The target was the flagellar protein FlgN from Carboxydothermus: MEEGIKELFRKEVRLLAELLVIIDEQIQNILEQKIDDFSKNLQKMAGIATEVAEVEKERYAATYGRDFSDEDAEVITALKEHARKVQEKNETLTLLLRQELSFNQFLQKNLLPEGNNSILDRQV

The starting design was a 63-residue minibinder: MSDDLESLAVILVKQVKQQLELLEEIFESLDPSEDEKKEYEEMIKKAEEAFEALEEKVRELMA

Here is the predicted structure of the unmutated complex.
């Protein structure tokens, strides 16, 4: 029983480790403008996130009202650390996406043939 | 167990949603051809379906 519970923690950690790899790939996909690869990896991320949700629910149900031993502290800490890294890397990825969008919008304004007076319109 | 922590599944739903929305805006900002739009629409629809499945699963688990 305790081994089955620890396996739920380890499974969740493995899923989060897979997410970390995919998020690193997503950062490269945006930097290299590989939009189709980015979209395919979003599907993969959503699939892994679904598995995380399922394991999280099972883990919560299995640990309700149970005491943890000292050996459980290691897997609990690993889970928290991976979860934190996933959240931080996703925040970085979102910022890079916003930067890419802003840069493309800037290029559109400055590459319009004629009538590019957006700077003058904003200098009131 | 921590009552202070938001579920990681809920956090991931929010983050994937943001990234999906931004990807759609970035694609449009590249002024794609009609063929590129058609291929992209098929690809982005698959990502949207995967996200909707994720969102539905998380709602079921949290109910």
């Amino acid at each position: 029983m305790e081994e089955g519970i620890k396996e739920l923690f380890r499974k969740e950690v493995r899923l989060l480790a897979e997410l970390l790899v995919i998020i690193d790939e997503q950062i490269q996909n945006i930097l290299e403008q590989k939009i189709d690869d980015f979209s395919k990896n979003l599907q993969k991320m959503a699939g892994i996130a679904t598995e995380v949700a399922e394991v999280e629910k099972e883990r919560y149900a299995a640990t309700y009202g149970r005491d943890f031993s000292d050996e459980d502290a290691e897997v609990i800490t690993a889970l928290k650390e991976h979860a934190r890294k996933v959240q931080e890397k996703n925040e970085t990825l979102t910022l890079l996406l916003r930067q890419e969008l802003s840069f493309n919008q800037f290029l559109q304004k400055n590459l319009l043939p004629e009538g590019n007076n957006s700077i003058l319109d904003r200098q009131v | 167990m921590s009552d202070d922590l938001e579920s990681l599944a809920v956090i991931l739903v929010k983050q994937v949603k943001q990234q999906l929305e931004l990807l759609e805006e970035i694609f449009e900002s590249l002024d794609p051809s009609e063929d590129e739009k058609k291929e992209y629409e098929e690809m982005i629809k698959k990502a949207e379906e995967a996200f909707e499945a994720l969102e539905e699963k998380v709602r079921e688990l949290m109910a």

The site ran along the target's helices, where nonpolar residues such as L16, L19, F38, L42 and L97 lay among polar ones such as E56, N90 and N104. Both binder helices rested against it. All structures and binding changes described here were computed predictions, not experimental observations. Each variant was made from the reference, the best design up to that point, and compared with it.

E25M+L54V left predicted affinity about the same. Methionine lay against target L101 as glutamate had, while the shorter valine kept target A46 and A49 but no longer reached T50. That contact appeared dispensable, and the starting design remained the reference.

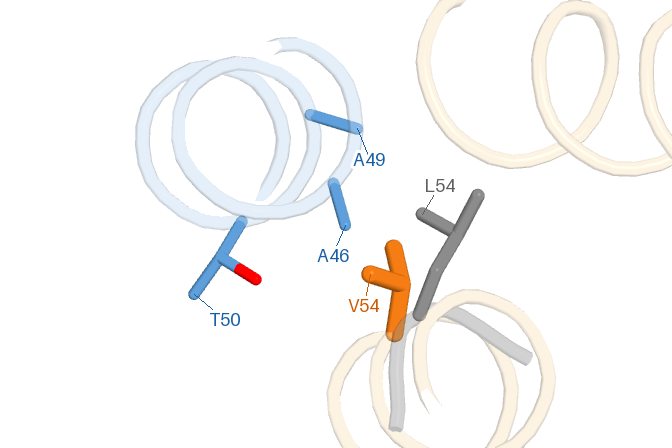
L54V, with the old side chain gray, the new one orange, and target A46, A49 and T50 blue. Throughout, dashed lines are the polar contacts of just the one model drawn; a bond that most other predictions lack is treated as absent in the text.

S7D+L12F+K46T was predicted to bind worse. Binder S7 had hydrogen-bonded to target E56; aspartate lost that bond, plausibly because two acids repel. Phenylalanine kept leucine's contacts with target L19 and A49 and extended to V86 and N90, while threonine still met target Q43.

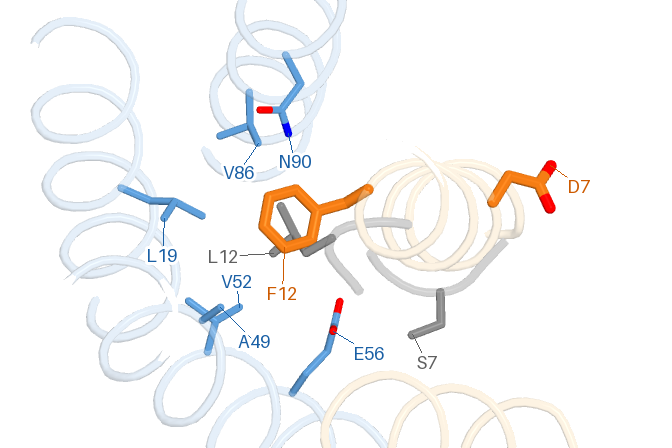
L12F and S7D with target L19, A49, E56, V86 and N90.

M1Q+L8I+Y40R came out behind in the prediction. Binder position 1 stayed off the interface, and isoleucine retained leucine's partners while adding target L79. Arginine exchanged tyrosine's packing against target I35 for a salt bridge to D36. The contacts offered no clear explanation for the decline.

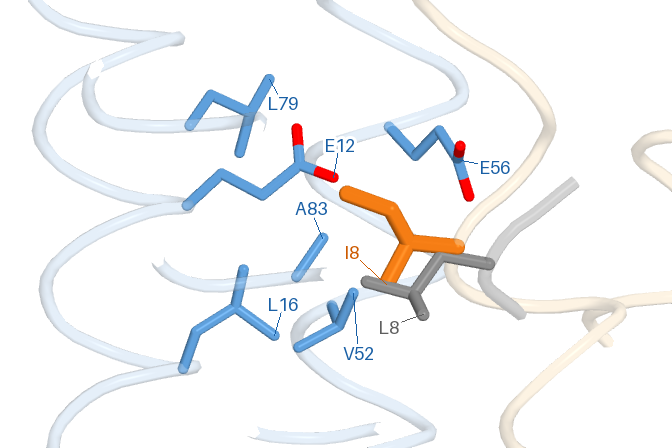
L8I among target L16, V52, E56, L79 and A83.

With L8Q+L12K, predicted affinity decreased sharply, and the binder could not be placed reliably. Binder L8 had nestled among target L16, V52 and A83, and binder L12 against target L19 and A49. An amide and a charged amine probably gained too little in these nonpolar surroundings to repay shedding their water.

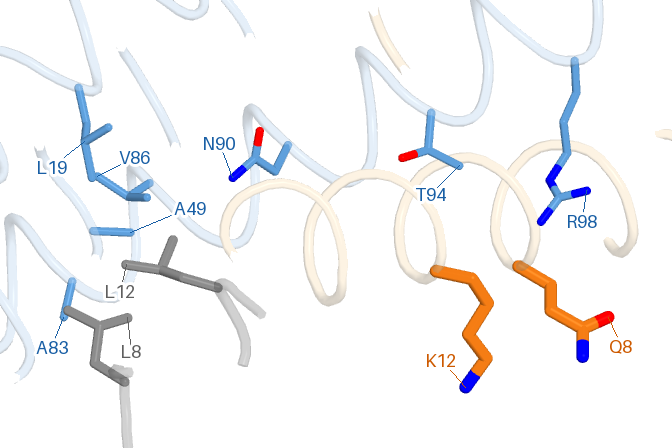
L12K and L8Q laid onto the earlier design's pose, with target L19, A49, A83 and V86.

Q15E+V16H was computed to be strongly unfavorable. Glutamate kept the hydrogen bond to target N90 but lost glutamine's bond to the Q87 backbone. Histidine pressed against target M45, which valine had only grazed. Partial burial of a charge or of a polar ring may have been the cost.

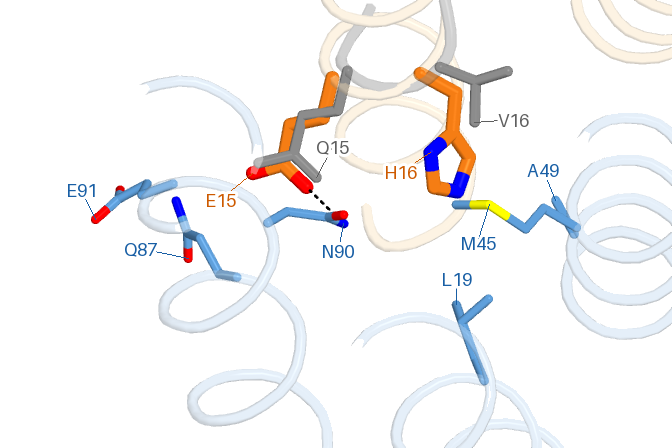
Q15E and V16H with target M45, Q87, N90 and E91.

L23A+A47L was predicted to be harmful. Binder L23 had covered target F38 and S39, whereas alanine met I35 and F38. The new leucine made firmer contact with target Q43. Removing nonpolar bulk beside target F38 was a plausible cause, though the swaps were not separated.

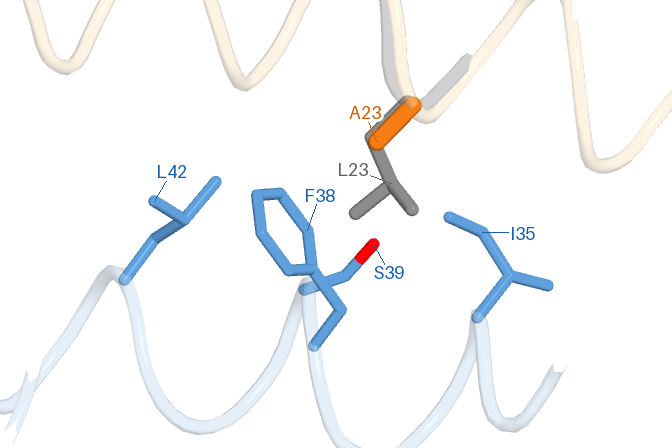
L23A beside target I35, F38, S39 and L42.

L8Y+L30I was predicted to be harmless, without displacing the reference. Tyrosine preserved the binder backbone's hydrogen bond to target E56 and lay against L79 and A83, giving up L16 and V52. Isoleucine, like leucine, only brushed target N104. Binder position 8 apparently had room for an aromatic ring.

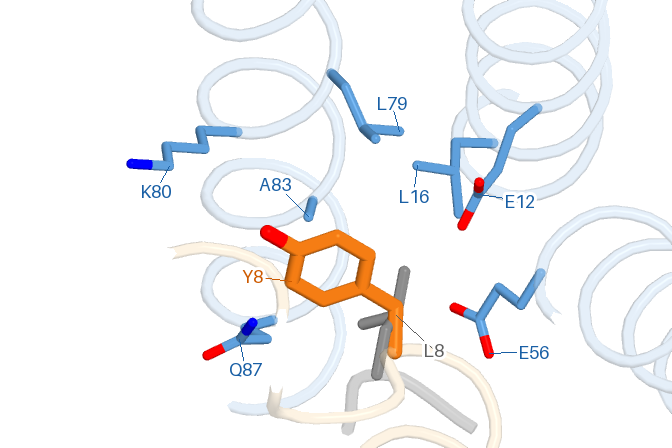
L8Y with target L16, E56, L79 and A83.

L12E+I26A was predicted to bind far worse, and no dependable arrangement of the complex emerged. Glutamate put a charge where leucine had met target L19 and A49, while alanine removed most of a side chain that had spanned target L97, E100 and L101. Either charge at binder position 12 had now accompanied a large loss, suggesting a need for nonpolar character.

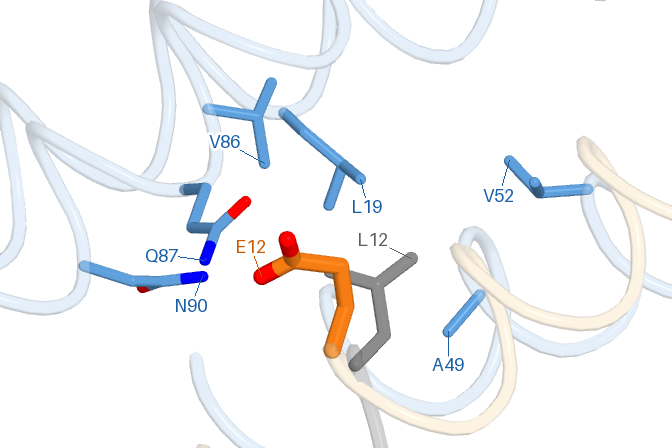
L12E laid onto the earlier design's pose, with target L19, A49 and V52.

With Q15I+E36K+A47L, predicted affinity increased. Isoleucine gave up glutamine's hydrogen bonds to target Q87 and N90 but still rested on N90. Lysine reached target V124 from a previously unengaged position, and leucine covered target L42 and Q43. Added nonpolar packing may have outweighed the lost bonds, though no single swap could be credited. All three were carried forward in the new reference.

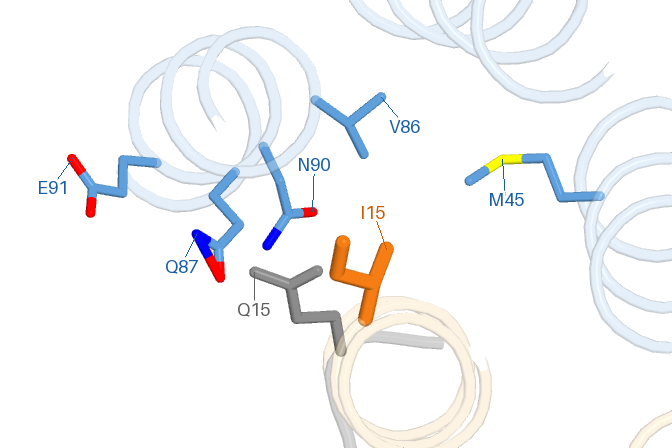
Q15I with target M45, V86, Q87 and N90.

S2I+M43T came out ahead in the prediction and became the reference in turn. Isoleucine skimmed target R59, I76 and K80, where serine had made no lasting contact. Threonine withdrew from methionine's packing against target D36 and S39. These faint contacts hardly explained the gain, although elsewhere binder L8 picked up target E12 and L16, and binder I26 reached target I35.

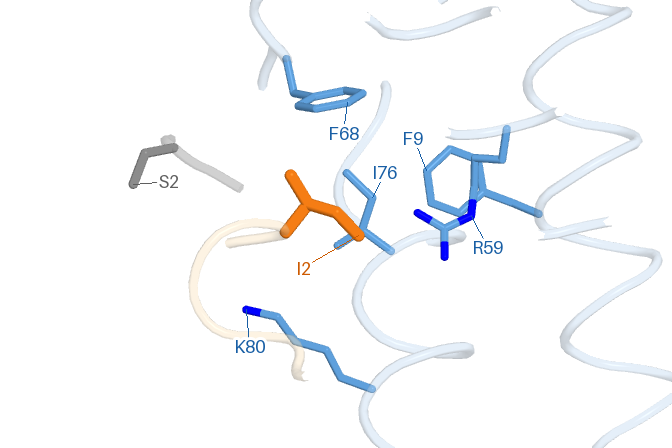
S2I, with the old binder laid onto the new pose, near target R59, I76 and K80.

A9E+F27E fell far behind in the prediction. Binder A9 had fitted against target A53; glutamate there brought a negative charge close to target E56, and the hydrogen bonds from binder S7 and L8 to that residue disappeared. Repulsion was a likely contributor. The other glutamate still touched target I35, but offered it a charged partner instead of a nonpolar ring.

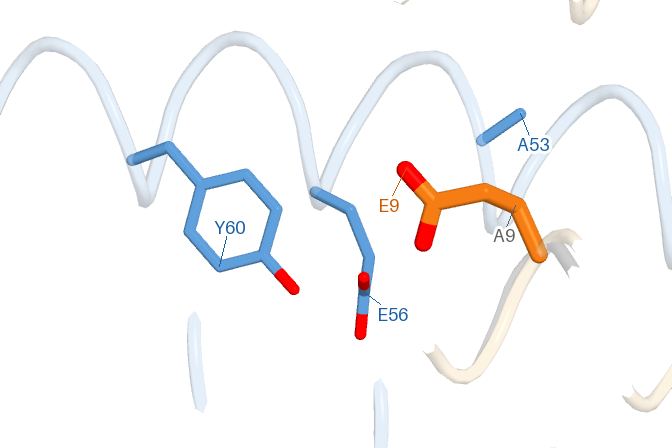
A9E beside target A53, E56 and Y60.

For V16N+S29Y+L30F, predicted affinity decreased steeply. Asparagine kept contact with target M45 and bonded to the A46 backbone. Tyrosine traded serine's hydrogen bonds to target N104 and Q108, the latter made through the binder backbone, for broader packing. Phenylalanine settled against target I35 and V124, and the salt bridge from binder K36 to target D36 vanished. The added bulk seemingly could not offset the disturbed polar pairings.

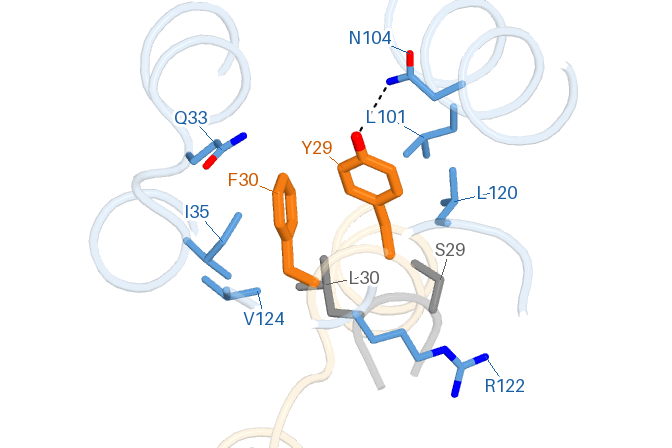
S29Y and L30F with target I35, L101, N104, L120 and V124.

L8F+S29V+L30P was computed to be highly unfavorable. Phenylalanine kept target L16 but left E12, V52 and L79 for A83, V86 and Q87. Valine lacked the hydroxyl to bond with target N104. Proline, hardly touching the target, may have distorted the end of the first helix. Given the earlier tolerance of tyrosine, ring size at binder position 8 seemed an insufficient explanation.

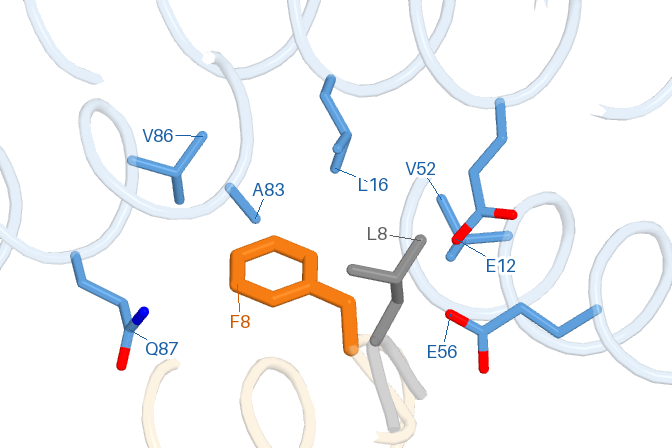
L8F among target L16, V52, A83, V86 and Q87.

F27Y+L61M came out about level in the prediction and was not kept. Tyrosine retained target I35 and added a hydrogen bond to S39, while methionine held target E56 and K57 but lost Y60. The effects may have been small, or may have cancelled.

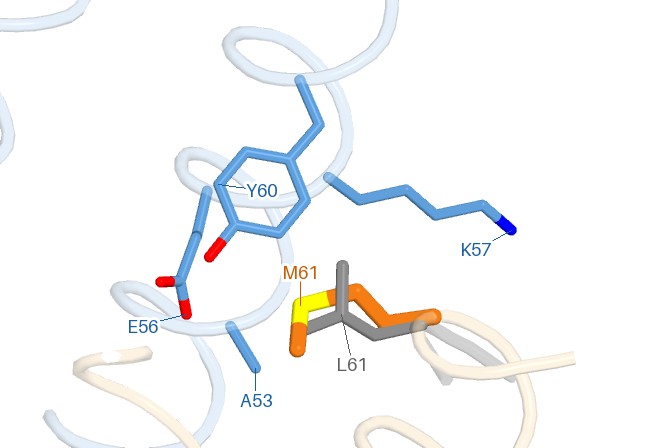
L61M with target E56, K57 and Y60.

L8R+Q18L was predicted to bind worse. Arginine bonded to the backbone of target A83 but gave up leucine's packing against V52 and L79. The new leucine reached target L97 and R98 at the expense of glutamine's hydrogen bonds to N90 and T94. Either the charge in a largely nonpolar pocket or the lost bonds could have been responsible.

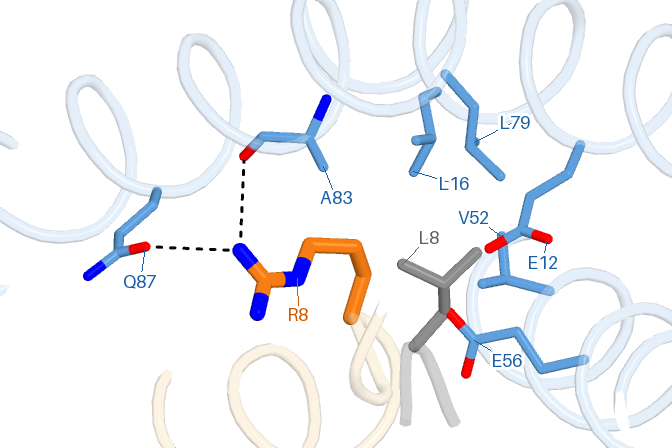
L8R among target L16, V52, E56, L79 and A83.

Q19I+F27H+D31L was computed to be unfavorable, and the binder sat differently. Binder Q19 had hydrogen-bonded to target Q26 and N90 while lying against F38, L42 and M45; isoleucine instead met target L19 and A49. Histidine lost target I35, and the new leucine found no lasting partner. The glutamine's bonds may have helped hold the helix in register.

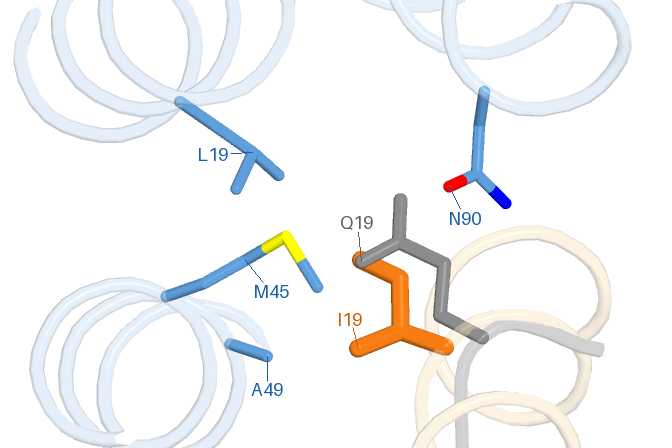
Q19I, with the old binder laid onto the new pose, near target L19, M45, A49 and N90.

The best design overall carried S2I+Q15I+E36K+M43T+A47L and was predicted to bind far better than the start, with a confidently modelled interface: MIDDLESLAVILVKIVKQQLELLEEIFESLDPSEDKKKEYEETIKKLEEAFEALEEKVRELMA

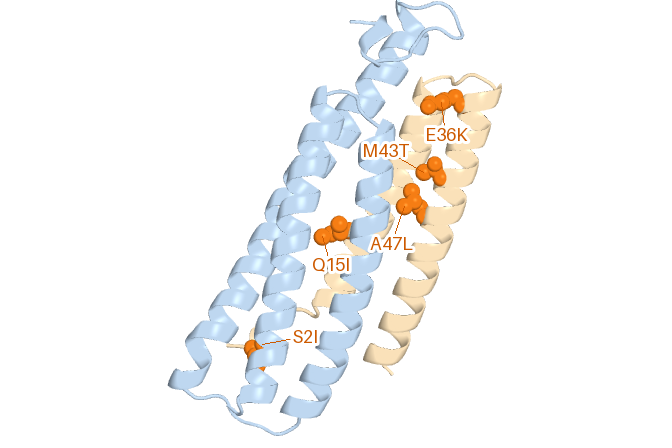
The final complex, with the target pale blue, the binder pale orange, and side chains that differ from the start as orange spheres.

The predictions favored a binder whose first helix presented a long nonpolar face: L8 toward target L16, V52 and L79; L12 toward target L19 and A49; V16 toward target M45; and L22, L23 and I26 across target I35, F38, L97 and L101. They also favored the combination of binder I15 against target N90, L47 against target L42, and K36, which finally paired with target D36.

Along that face, the preferred design kept hydrogen-bonding side chains: binder S7 for target E56, Q18 and Q19 around target N90, and S29 for target N104. Because swaps always came in groups, individual preferences remained inferences. The patterns to avoid were acids near target E56, charges at binder positions 8, 12 and 15, polar replacements for V16, alanine in place of L23 or I26, and proline at position 30.